Tuning an antibody against MutT

The target is DNA mismatch repair protein MutT from Candidatus Woesearchaeota: MKYDNPIPTVDLVIEYEDGIVIIERAGTPKGYALPGGHVDYGESTETAAIREAKEETNLDVSNLKLIGVFSDPLRDSRGHRMSIAYSAKGMGELKRGSDAKTVQVYSLDQIPKLAFDHDDILMRYKQNENH

The starting antibody Fv, numbered sequentially along each chain, is: VH: QVQLQQSGPGLVKPSGTLSLTCAVSGASDNIVHLDSWVRQSPGRGLEWIGGIFKNGVTNYSPSLKSRVTMSVDQPKNQFSLHLTSVTAADTAVYYCARFTKDDAYWGQGTLVTVSS VL: DIQLTQSPSSLSVSVGDRVTITCRASQAIFTKLAWYQQKPGKAPKLLLYAADTLQSGVPSRFSGSGSGTDFTLTISSLQPEDFATYYCQHQSSLSFFGGGTKVEIK

This is the structural model for those sequences.
Amino acid sequence: MKYDNPIPTVDLVIEYEDGIVIIERAGTPKGYALPGGHVDYGESTETAAIREAKEETNLDVSNLKLIGVFSDPLRDSRGHRMSIAYSAKGMGELKRGSDAKTVQVYSLDQIPKLAFDHDDILMRYKQNENH
Amino acid sequence: QVQLQQSGPGLVKPSGTLSLTCAVSGASDNIVHLDSWVRQSPGRGLEWIGGIFKNGVTNYSPSLKSRVTMSVDQPKNQFSLHLTSVTAADTAVYYCARFTKDDAYWGQGTLVTVSS
Amino acid sequence: DIQLTQSPSSLSVSVGDRVTITCRASQAIFTKLAWYQQKPGKAPKLLLYAADTLQSGVPSRFSGSGSGTDFTLTISSLQPEDFATYYCQHQSSLSFFGGGTKVEIK
């Protein structure tokens, strides 16, 4: 029996130098987004989160905490993708990945509008931090 | 540009079946969408009837679920509504619509009257 | 199931007025809310999606706000072409609408 399953992805709220790491997308849709990507076959979502953080930001992340699962079928116009979202602490030298236009650190109250439903991820992150 | 064209009869007898078809043209095949039927009767606002994904998975309004069937014909880029056991309360303008994350496209509307 | 309650059901207003319409969800829906404008005899037109994102071609006098359960559509200075009925919609696989708010000339 064939199943039409959504594609699992991860997205990260990476805490770095008193702010949150945000990428500027080079591809479609254009705009700003949380670092993230697909969970590869054979990876846990935690392993994927660590790998994507390194690939997109050059940061080593630790202290992964689950923010939630963001699974609305229409959240990503490119395909039915669900996001397992984590917060994490980033260490190392911030550098953009090859697929990003820029990478920057924003204070939580100055983050630009994000692509996909990533603003919803930030909303739950803020709620979980109680401040 | 994305266009939705509705077809189907505008008059249905009580206890009969209301059947409508929506043809979609100009759409990108790779954009995730929910193809829906929405109706609007006098004295009421917009009422979402149900929706169908490209792969045929359906979601129906709980109030109409027992009487509603939707289907998709992917090769023809069409989707259809069947509402059974109709009464005068089902008299309304029926719209097909395609909802995506950041767009909504609507058909022209079809007045369907349930009358003997 | 998520129910959307719009208020007011109607408004009598003048050109130039600031118009505010509210939509309340029975459960938290984050920012998954759209706003539509409908004129008599026509299909609805999308104004905003994701609570506050203006659709292409929609005038900047329209704005949206809110998250969770409480959402607002604002028209900063009403124009003659803005007399219409406005609906909120939950952007989900169960795409329920609010009851509508009719904005009519005073």
């Amino acid at each position: 029996m064939k199943y039409d399953n959504p594609i699992p992805t991860v997205d990260l709220v990476i805490e770095y130098e008193d702010g949150i790491v945000i990428i500027e997308r080079a591809g479609t849709p254009k705009g700003y987004a949380l670092p993230g990507g697909h969970v590869d076959y054979g990876e846990s979502t935690e392993t994927a989160a660590i790998r994507e953080a390194k690939e997109e930001t050059n940061l080593d992340v630790s202290n992964l905490k689950l923010i939630g699962v963001f699974s609305d079928p229409l959240r990503d116009s490119r395909g039915h993708r669900m996001s397992i979202a984590y917060s994490a602490k980033g260490m190392g030298e911030l550098k953009r990945g090859s697929d990003a236009k820029t990478v920057q650190v924003y204070s939580l109250d100055q983050i630009p509008k994000l692509a996909f439903d990533h603003d919803d991820i930030l909303m739950r992150y803020k709620q979980n931090e109680n401040h | 540009q994305v266009q939705l064209q509705q077809s189907g009869p505008g008059l249905v007898k009580p206890s009969g079946t209301l059947s409508l078809t929506c043809a979609v043209s100009g759409a990108s095949d790779n954009i995730v969408h929910l193809d829906s039927w929405v109706r609007q009767s006098p004295g009421r606002g917009l009422e979402w009837i149900g929706g169908i994904f490209k792969n045929g998975v359906t979601n129906y309004s709980p109030s109409l679920k027992s009487r509603v069937t939707m289907s998709v014909d992917q090769p023809k880029n069409q989707f259809s509504l069947h509402l059974t056991s109709v009464t005068a309360a089902d008299t309304a303008v029926y719209y097909c619509a395609r909802f995506t994350k950041d767009d909504a496209y609507w058909g022209q509307g079809t007045l369907v009257t349930v009358s003997s | 199931d998520i129910q959307l309650t719009q208020s007011p059901s109607s408004l009598s207003v003048s050109v130039g007025d600031r118009v505010t319409i509210t939509c309340r969800a029975s459960q938290a829906i984050f920012t998954k809310l759209a706003w539509y404008q409908q004129k008599p005899g026509k299909a609805p037109k999308l104004l905003l999606y994701a609570a506050d994102t203006l659709q292409s071609g929609v005038p900047s006098r329209f704005s949206g706000s809110g998250s969770g359960t409480d959402f607002t559509l604002t028209i900063s200075s009403l124009q003659p072409e803005d007399f219409a009925t406005y609906y909120c919609q939950h952007q989900s696989s169960l795409s329920f609408f609010g009851g509508g708010t009719k904005v009519e000339i005073k």

Nothing here is measured in a laboratory; all structures and binding effects are computational predictions.

What happens with light-chain Phe30Val in CDR-L1 and Thr53Pro in CDR-L2? The variant scores below its parent, the starting design. Valine touches target Asp120 and Met123 but loses the ring's contacts with Phe70 and Arg124. Proline meets target Lys113 without threonine's hydrogen bond, and light-chain Lys32 loses its salt bridge to target Asp117. Either change could be responsible.

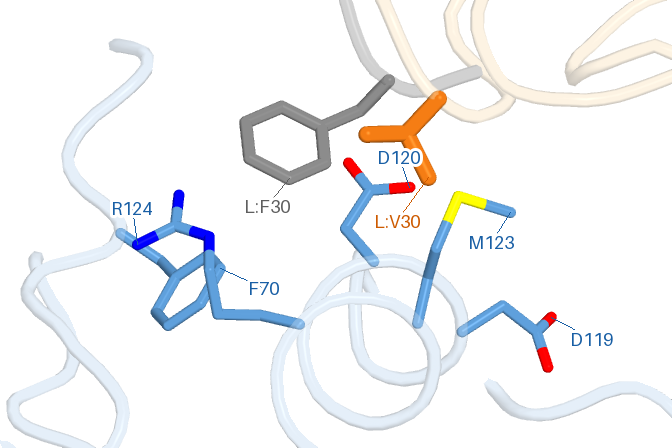
Light-chain Phe30Val near target Phe70, Asp120 and Arg124, with the old side chain gray, the new one orange and target residues blue. Dashes in these pictures mark polar contacts in a single prediction; only those that persist from model to model count as bonds in the text.

How about heavy-chain Val32Phe in CDR-H1 with light-chain Thr31Lys? This pair scores above the parent and is carried forward. Phenylalanine keeps valine's contacts with target Leu74, Ser77 and Gly79 and also reaches Pro73 and His80. Lysine gives up a side-chain hydrogen bond to target Asp120 but retains the backbone one, while light-chain Asp52 gains a backbone hydrogen bond with target Lys113. Fuller coverage of the target loop may help, as may a positive charge near Asp120.

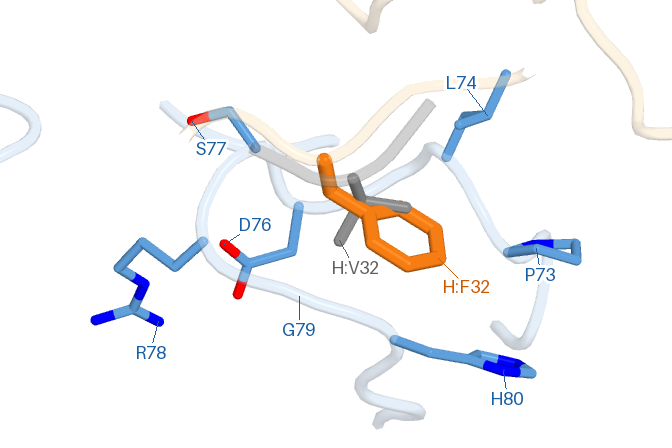
Heavy-chain Val32Phe beside target Pro73, Leu74, Ser77 and His80.

What do heavy-chain Lys101Pro in CDR-H3 and light-chain Lys31Pro and Asp52Leu do together? They score far below the parent. Heavy-chain residue 101 shifts from target Arg75 and Phe116 to Leu74 and Ser77. Proline has no amide hydrogen to donate, which fits the loss of light-chain residue 31's backbone bond to target Asp120. Uncharged leucine cannot keep the salt bridge to target Lys113.

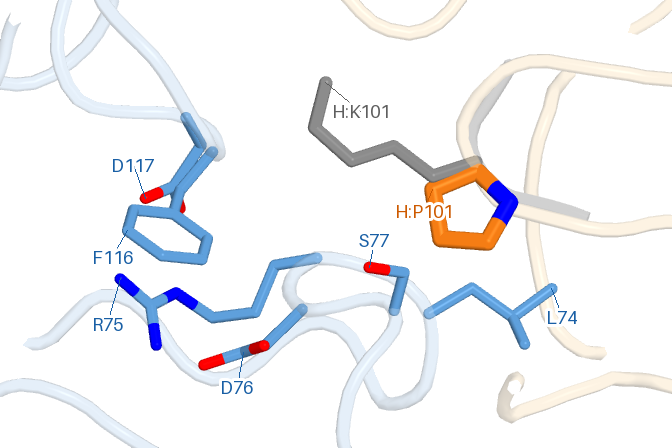
Heavy-chain Lys101Pro among target Leu74, Arg75, Ser77 and Phe116.

How does the design respond to heavy-chain Phe32Ile and Phe99Leu? It scores below the parent. Isoleucine retains most of the loop contacts but no longer reaches target Pro73. Residue 99, in CDR-H3, only grazes target Leu74 with either side chain, so any cost there is not evident from the contacts.

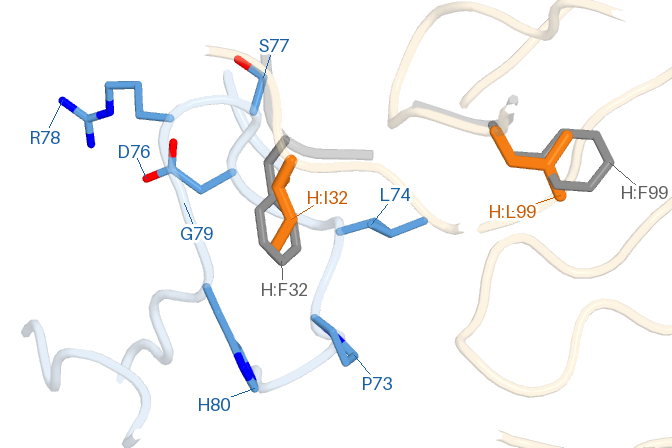
Heavy-chain Phe32Ile and Phe99Leu near target Pro73, Leu74 and His80.

What comes of heavy-chain Phe32Asn with light-chain Lys31Tyr and Ser93Gly? The variant scores above the parent and takes its place. Asparagine trades some packing for hydrogen bonds to the backbone of target Pro73, Asp76 and Gly79, keeping the backbone pairing with Ser77. Its amide can both donate and accept, which suits a loop with exposed peptide groups.

On the light chain, tyrosine lies against target Asp119, Asp120 and Met123 on a helix, and neighboring Lys32 adds packing with target Asp117. Glycine, in CDR-L3, has less contact with target Pro73 than serine does. The loop and helix gains are both plausible causes, but the changes arrive together.

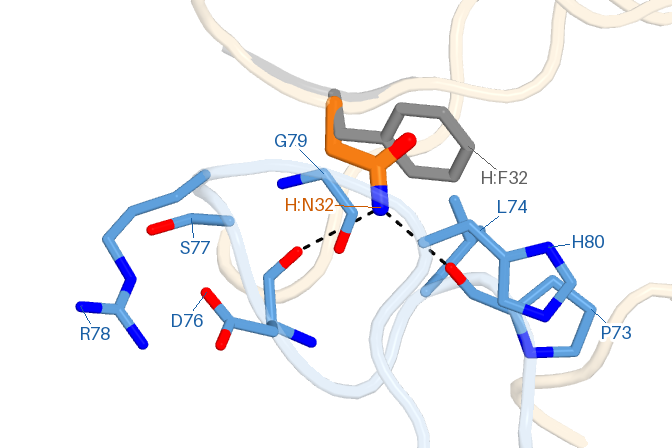
Heavy-chain Phe32Asn beside target Pro73, Asp76, Ser77 and Gly79.

Where do heavy-chain Asn30Thr and Leu34Ile lead? The variant scores about level with the parent, which is kept. Residue 30 stays at the fringe of target Ser77 and Arg78, and isoleucine rests on target Leu74 as leucine does, so the hydrophobic contact is preserved.

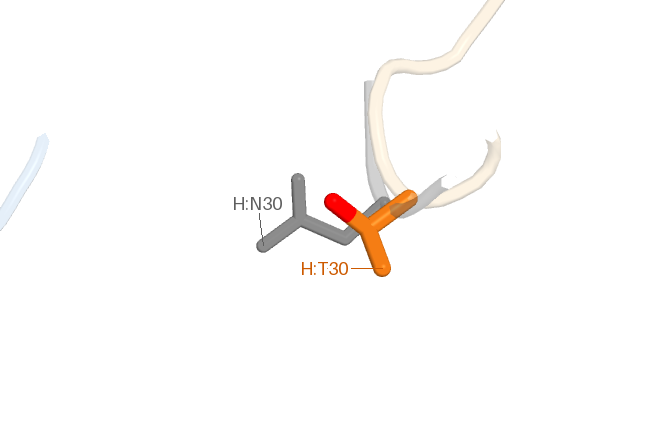
Heavy-chain Asn30Thr, with no target residue near enough to draw.

What if the light chain takes Lys32Tyr and Gly93Ser? The result scores far below the parent. Lys32 forms salt bridges with target Asp72, Asp117 and Asp120. Tyrosine still touches Asp72 and hydrogen-bonds to Asp117, but brings no positive charge to this acidic cluster. That seems the likelier cause, since Ser93 merely restores the starting residue and skims target Asp72 and Pro73.

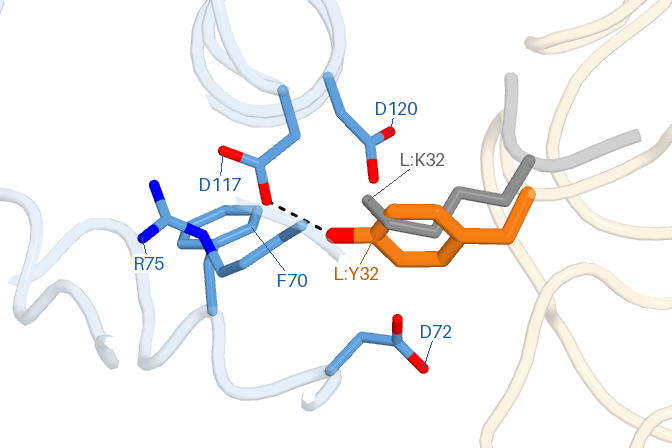
Light-chain Lys32Tyr among target Asp72, Asp117 and Asp120.

How do heavy-chain Leu34Asn, Phe53Leu and Phe99Tyr fare? Together they score far below the parent. Asparagine puts a polar amide against hydrophobic target Leu74, while residue 53 in CDR-H2 loses its hold on target Pro73. Tyr99 remains marginal. Light-chain Lys32 also loses its salt bridge to target Asp117, suggesting a disturbance that spreads across the interface.

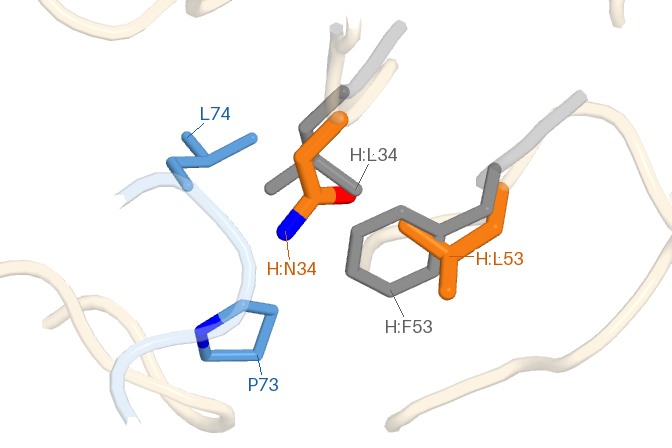
Heavy-chain Leu34Asn and Phe53Leu beside target Pro73 and Leu74.

What about heavy-chain Ile31Val, Asn32Ala and Phe99Leu? This variant scores below the parent. Alanine keeps the backbone pairing with target Ser77, but a methyl group cannot make asparagine's hydrogen bonds to the loop. That loss is a reasonable explanation, although the other changes, both at the edge of contact, may contribute.

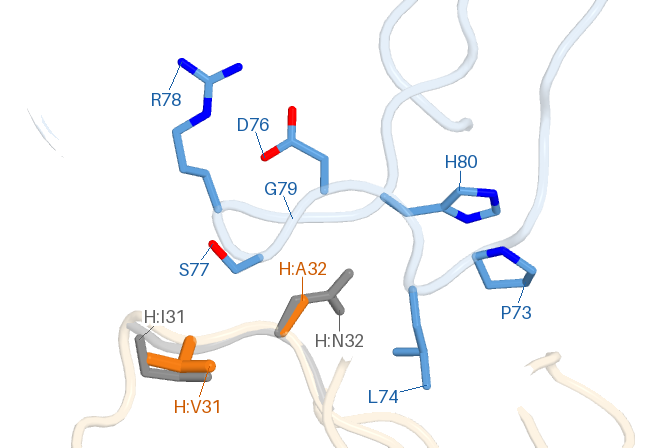
Heavy-chain Asn32Ala and Ile31Val near target Pro73, Asp76, Ser77 and Gly79.

What follows from heavy-chain Leu34Asn and Asn55Gly with light-chain Tyr31Asn? The combination scores far below the parent. The changes replace the leucine against target Leu74, the asparagine bonded to target Asp4 and the tyrosine on the target helix. The modelled placement is too uncertain to say what the new residues touch.

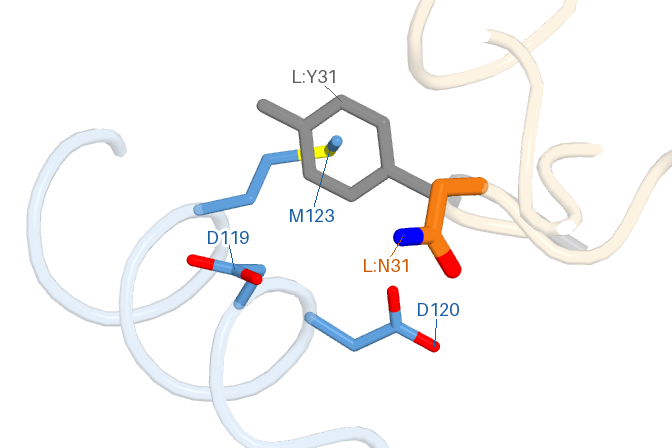
Light-chain Tyr31Asn near target Asp119, Asp120 and Met123, with the variant laid onto the parent's pose.

How does heavy-chain Asn32Ser work alongside Lys101Phe on the same chain? The pair scores far below the parent. Serine is polar but shorter than asparagine, and it misses the hydrogen bonds to target Pro73, Asp76 and Gly79. Phenylalanine keeps contact with target Phe116 but loses Arg75. How the cost divides between them is unresolved.

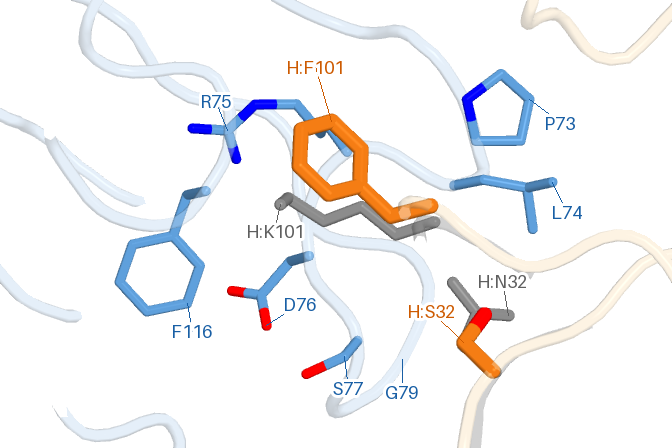
Heavy-chain Asn32Ser and Lys101Phe with target Arg75, Ser77, Gly79 and Phe116.

What is the effect of heavy-chain Phe99Gln with light-chain Thr53Gly? The variant scores below the parent. Glycine lacks the hydroxyl that bonds to target Lys113, while glutamine, like phenylalanine, hardly meets target Leu74. Light-chain Phe30 also parts from target Phe70, and light-chain Lys32 from target Asp117, so some of the cost may be indirect.

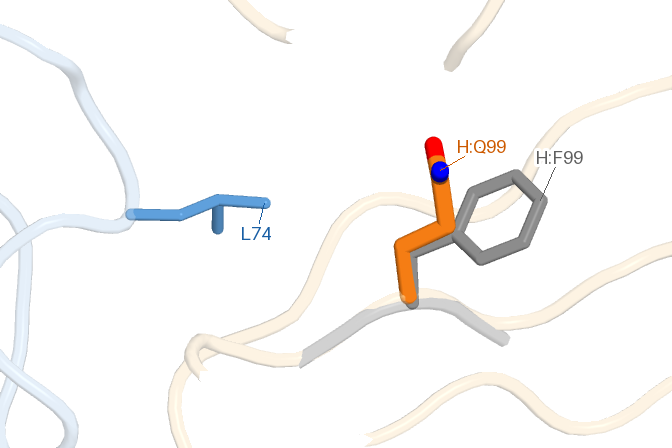
Heavy-chain Phe99Gln near target Leu74.

Where does heavy-chain Asn32Lys with light-chain Tyr31Ser land? It scores below the parent. Lysine stretches along target Leu74 and His80 without reproducing asparagine's side-chain hydrogen bonds. Serine adds a hydrogen bond to target Asp120 but surrenders tyrosine's packing on the helix. The new contacts apparently do not repay the lost ones.

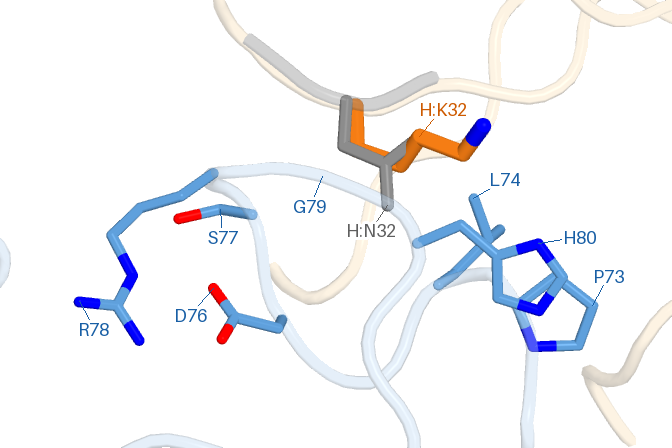
Heavy-chain Asn32Lys beside target Leu74, Ser77, Gly79 and His80.

What happens when heavy-chain Asn30Thr accompanies light-chain Lys32Tyr? The variant scores far below the parent. Tyrosine touches target Asp72, but the salt bridges to the acidic cluster vanish, and heavy-chain Asn55 loses target Asp4. Thr30 remains peripheral and appears in the earlier level-scoring variant, so the evidence again points to the missing lysine.

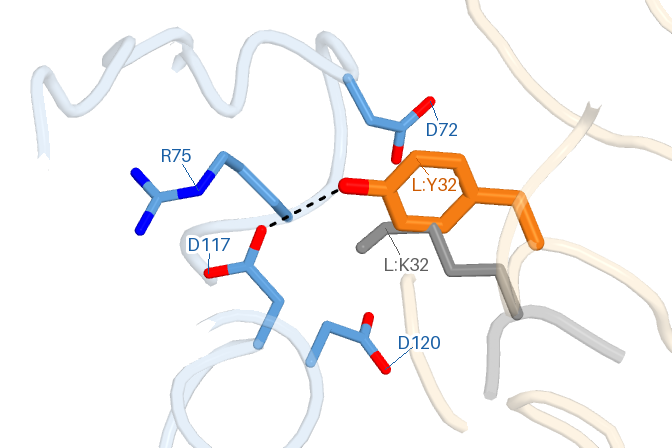
Light-chain Lys32Tyr near target Asp72, Arg75, Asp117 and Asp120.

How about heavy-chain Phe99Tyr with light-chain Tyr31Asp? These score far below the parent. Aspartate gives up the helix packing and backbone bond and sets a negative charge near target Asp120, where repulsion is likely. Tyr99 still only brushes target Leu74, while heavy-chain Val57 replaces Asn55 against target Asp4, without the hydrogen bond.

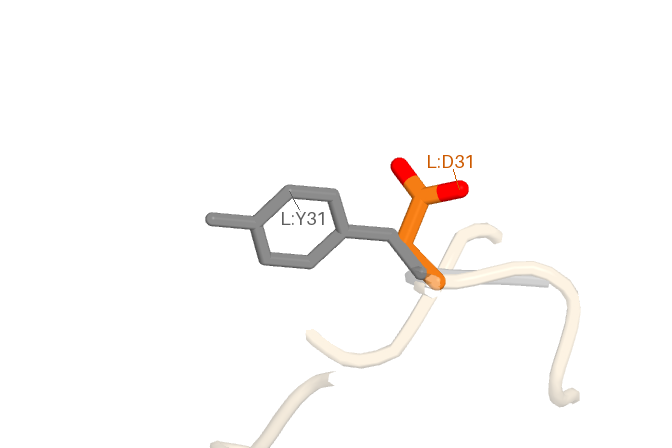
Light-chain Tyr31Asp, with the parent laid onto the new pose and no target residue near enough to draw.

What do heavy-chain Asn32Asp and Leu34Tyr bring with light-chain Thr53His? The variant scores far below the parent. No reliable arrangement of the complex emerges, so only general chemistry offers clues: aspartate lacks asparagine's side-chain hydrogen-bond donor, tyrosine may crowd target Leu74, and histidine may not preserve the bond to target Lys113.

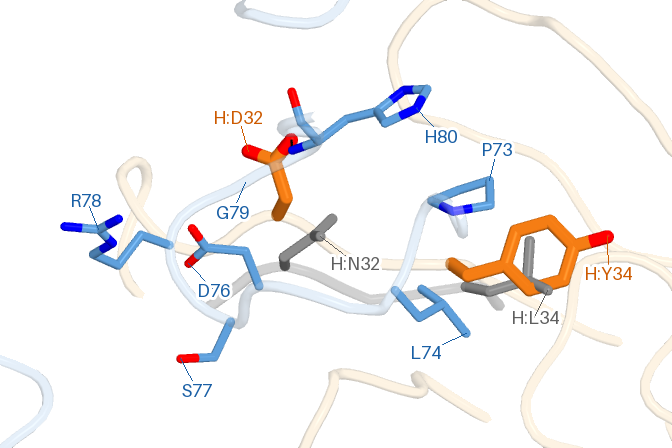
Heavy-chain Asn32Asp and Leu34Tyr with target Pro73, Leu74, Asp76 and Gly79.

How do heavy-chain Asn30Ser, Phe53Trp and Phe99Tyr compare? They score below the parent. Tryptophan reaches target Leu74 as well as Pro73, and the other changed residues stay peripheral. However, packing is lost between heavy-chain Asn55 and target Asp4, and from light-chain Phe30 and Lys32 to target Phe70 and Asp117, respectively. A local gain may come at the expense of the overall fit.

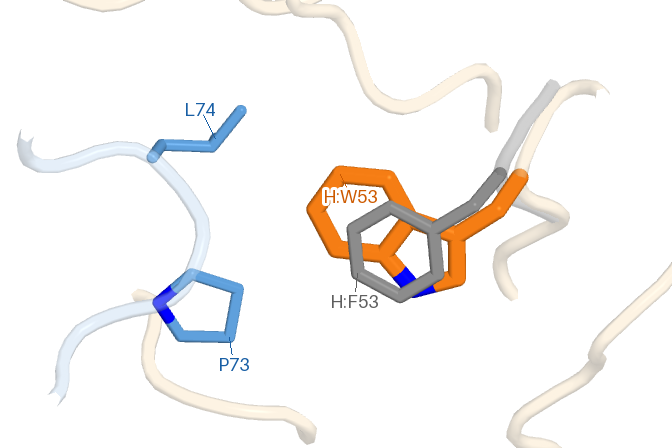
Heavy-chain Phe53Trp beside target Pro73 and Leu74.

The best design differs from the start by heavy-chain Val32Asn and light-chain Thr31Tyr and Ser93Gly. It scores far above the starting design, and its interface is predicted with confidence. Its sequence is: VH: QVQLQQSGPGLVKPSGTLSLTCAVSGASDNINHLDSWVRQSPGRGLEWIGGIFKNGVTNYSPSLKSRVTMSVDQPKNQFSLHLTSVTAADTAVYYCARFTKDDAYWGQGTLVTVSS VL: DIQLTQSPSSLSVSVGDRVTITCRASQAIFYKLAWYQQKPGKAPKLLLYAADTLQSGVPSRFSGSGSGTDFTLTISSLQPEDFATYYCQHQSGLSFFGGGTKVEIK

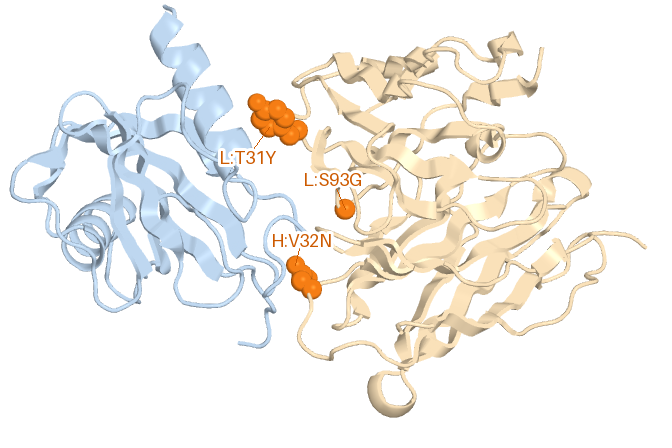
The whole final complex, with the target pale blue, the binder pale orange and side chains that differ from the start as orange spheres.

On the light chain, the predictions favor a positive Lys32 facing target Asp72, Asp117 and Asp120, with aromatic Phe30 and Tyr31 covering the adjacent helix. They also favor keeping acidic Asp52 and hydrogen-bonding Thr53 beside target Lys113. On the heavy chain, they favor a neutral amide, Asn32, for the backbone of the target loop, leucine or isoleucine at 34 against target Leu74, and Phe53 against target Pro73. Heavy-chain Asn55 at target Asp4 and Lys101 along target Arg75 and Phe116 round out the site.

The predictions disfavor removing either lysine, placing an acid or proline at light-chain 31, and putting a polar or bulky residue at heavy-chain 34. Every variant that replaces heavy-chain Phe99 also scores below its parent, which its slight target contact does not explain. Because all the changes come in combinations, each preference is an inference about predicted binding.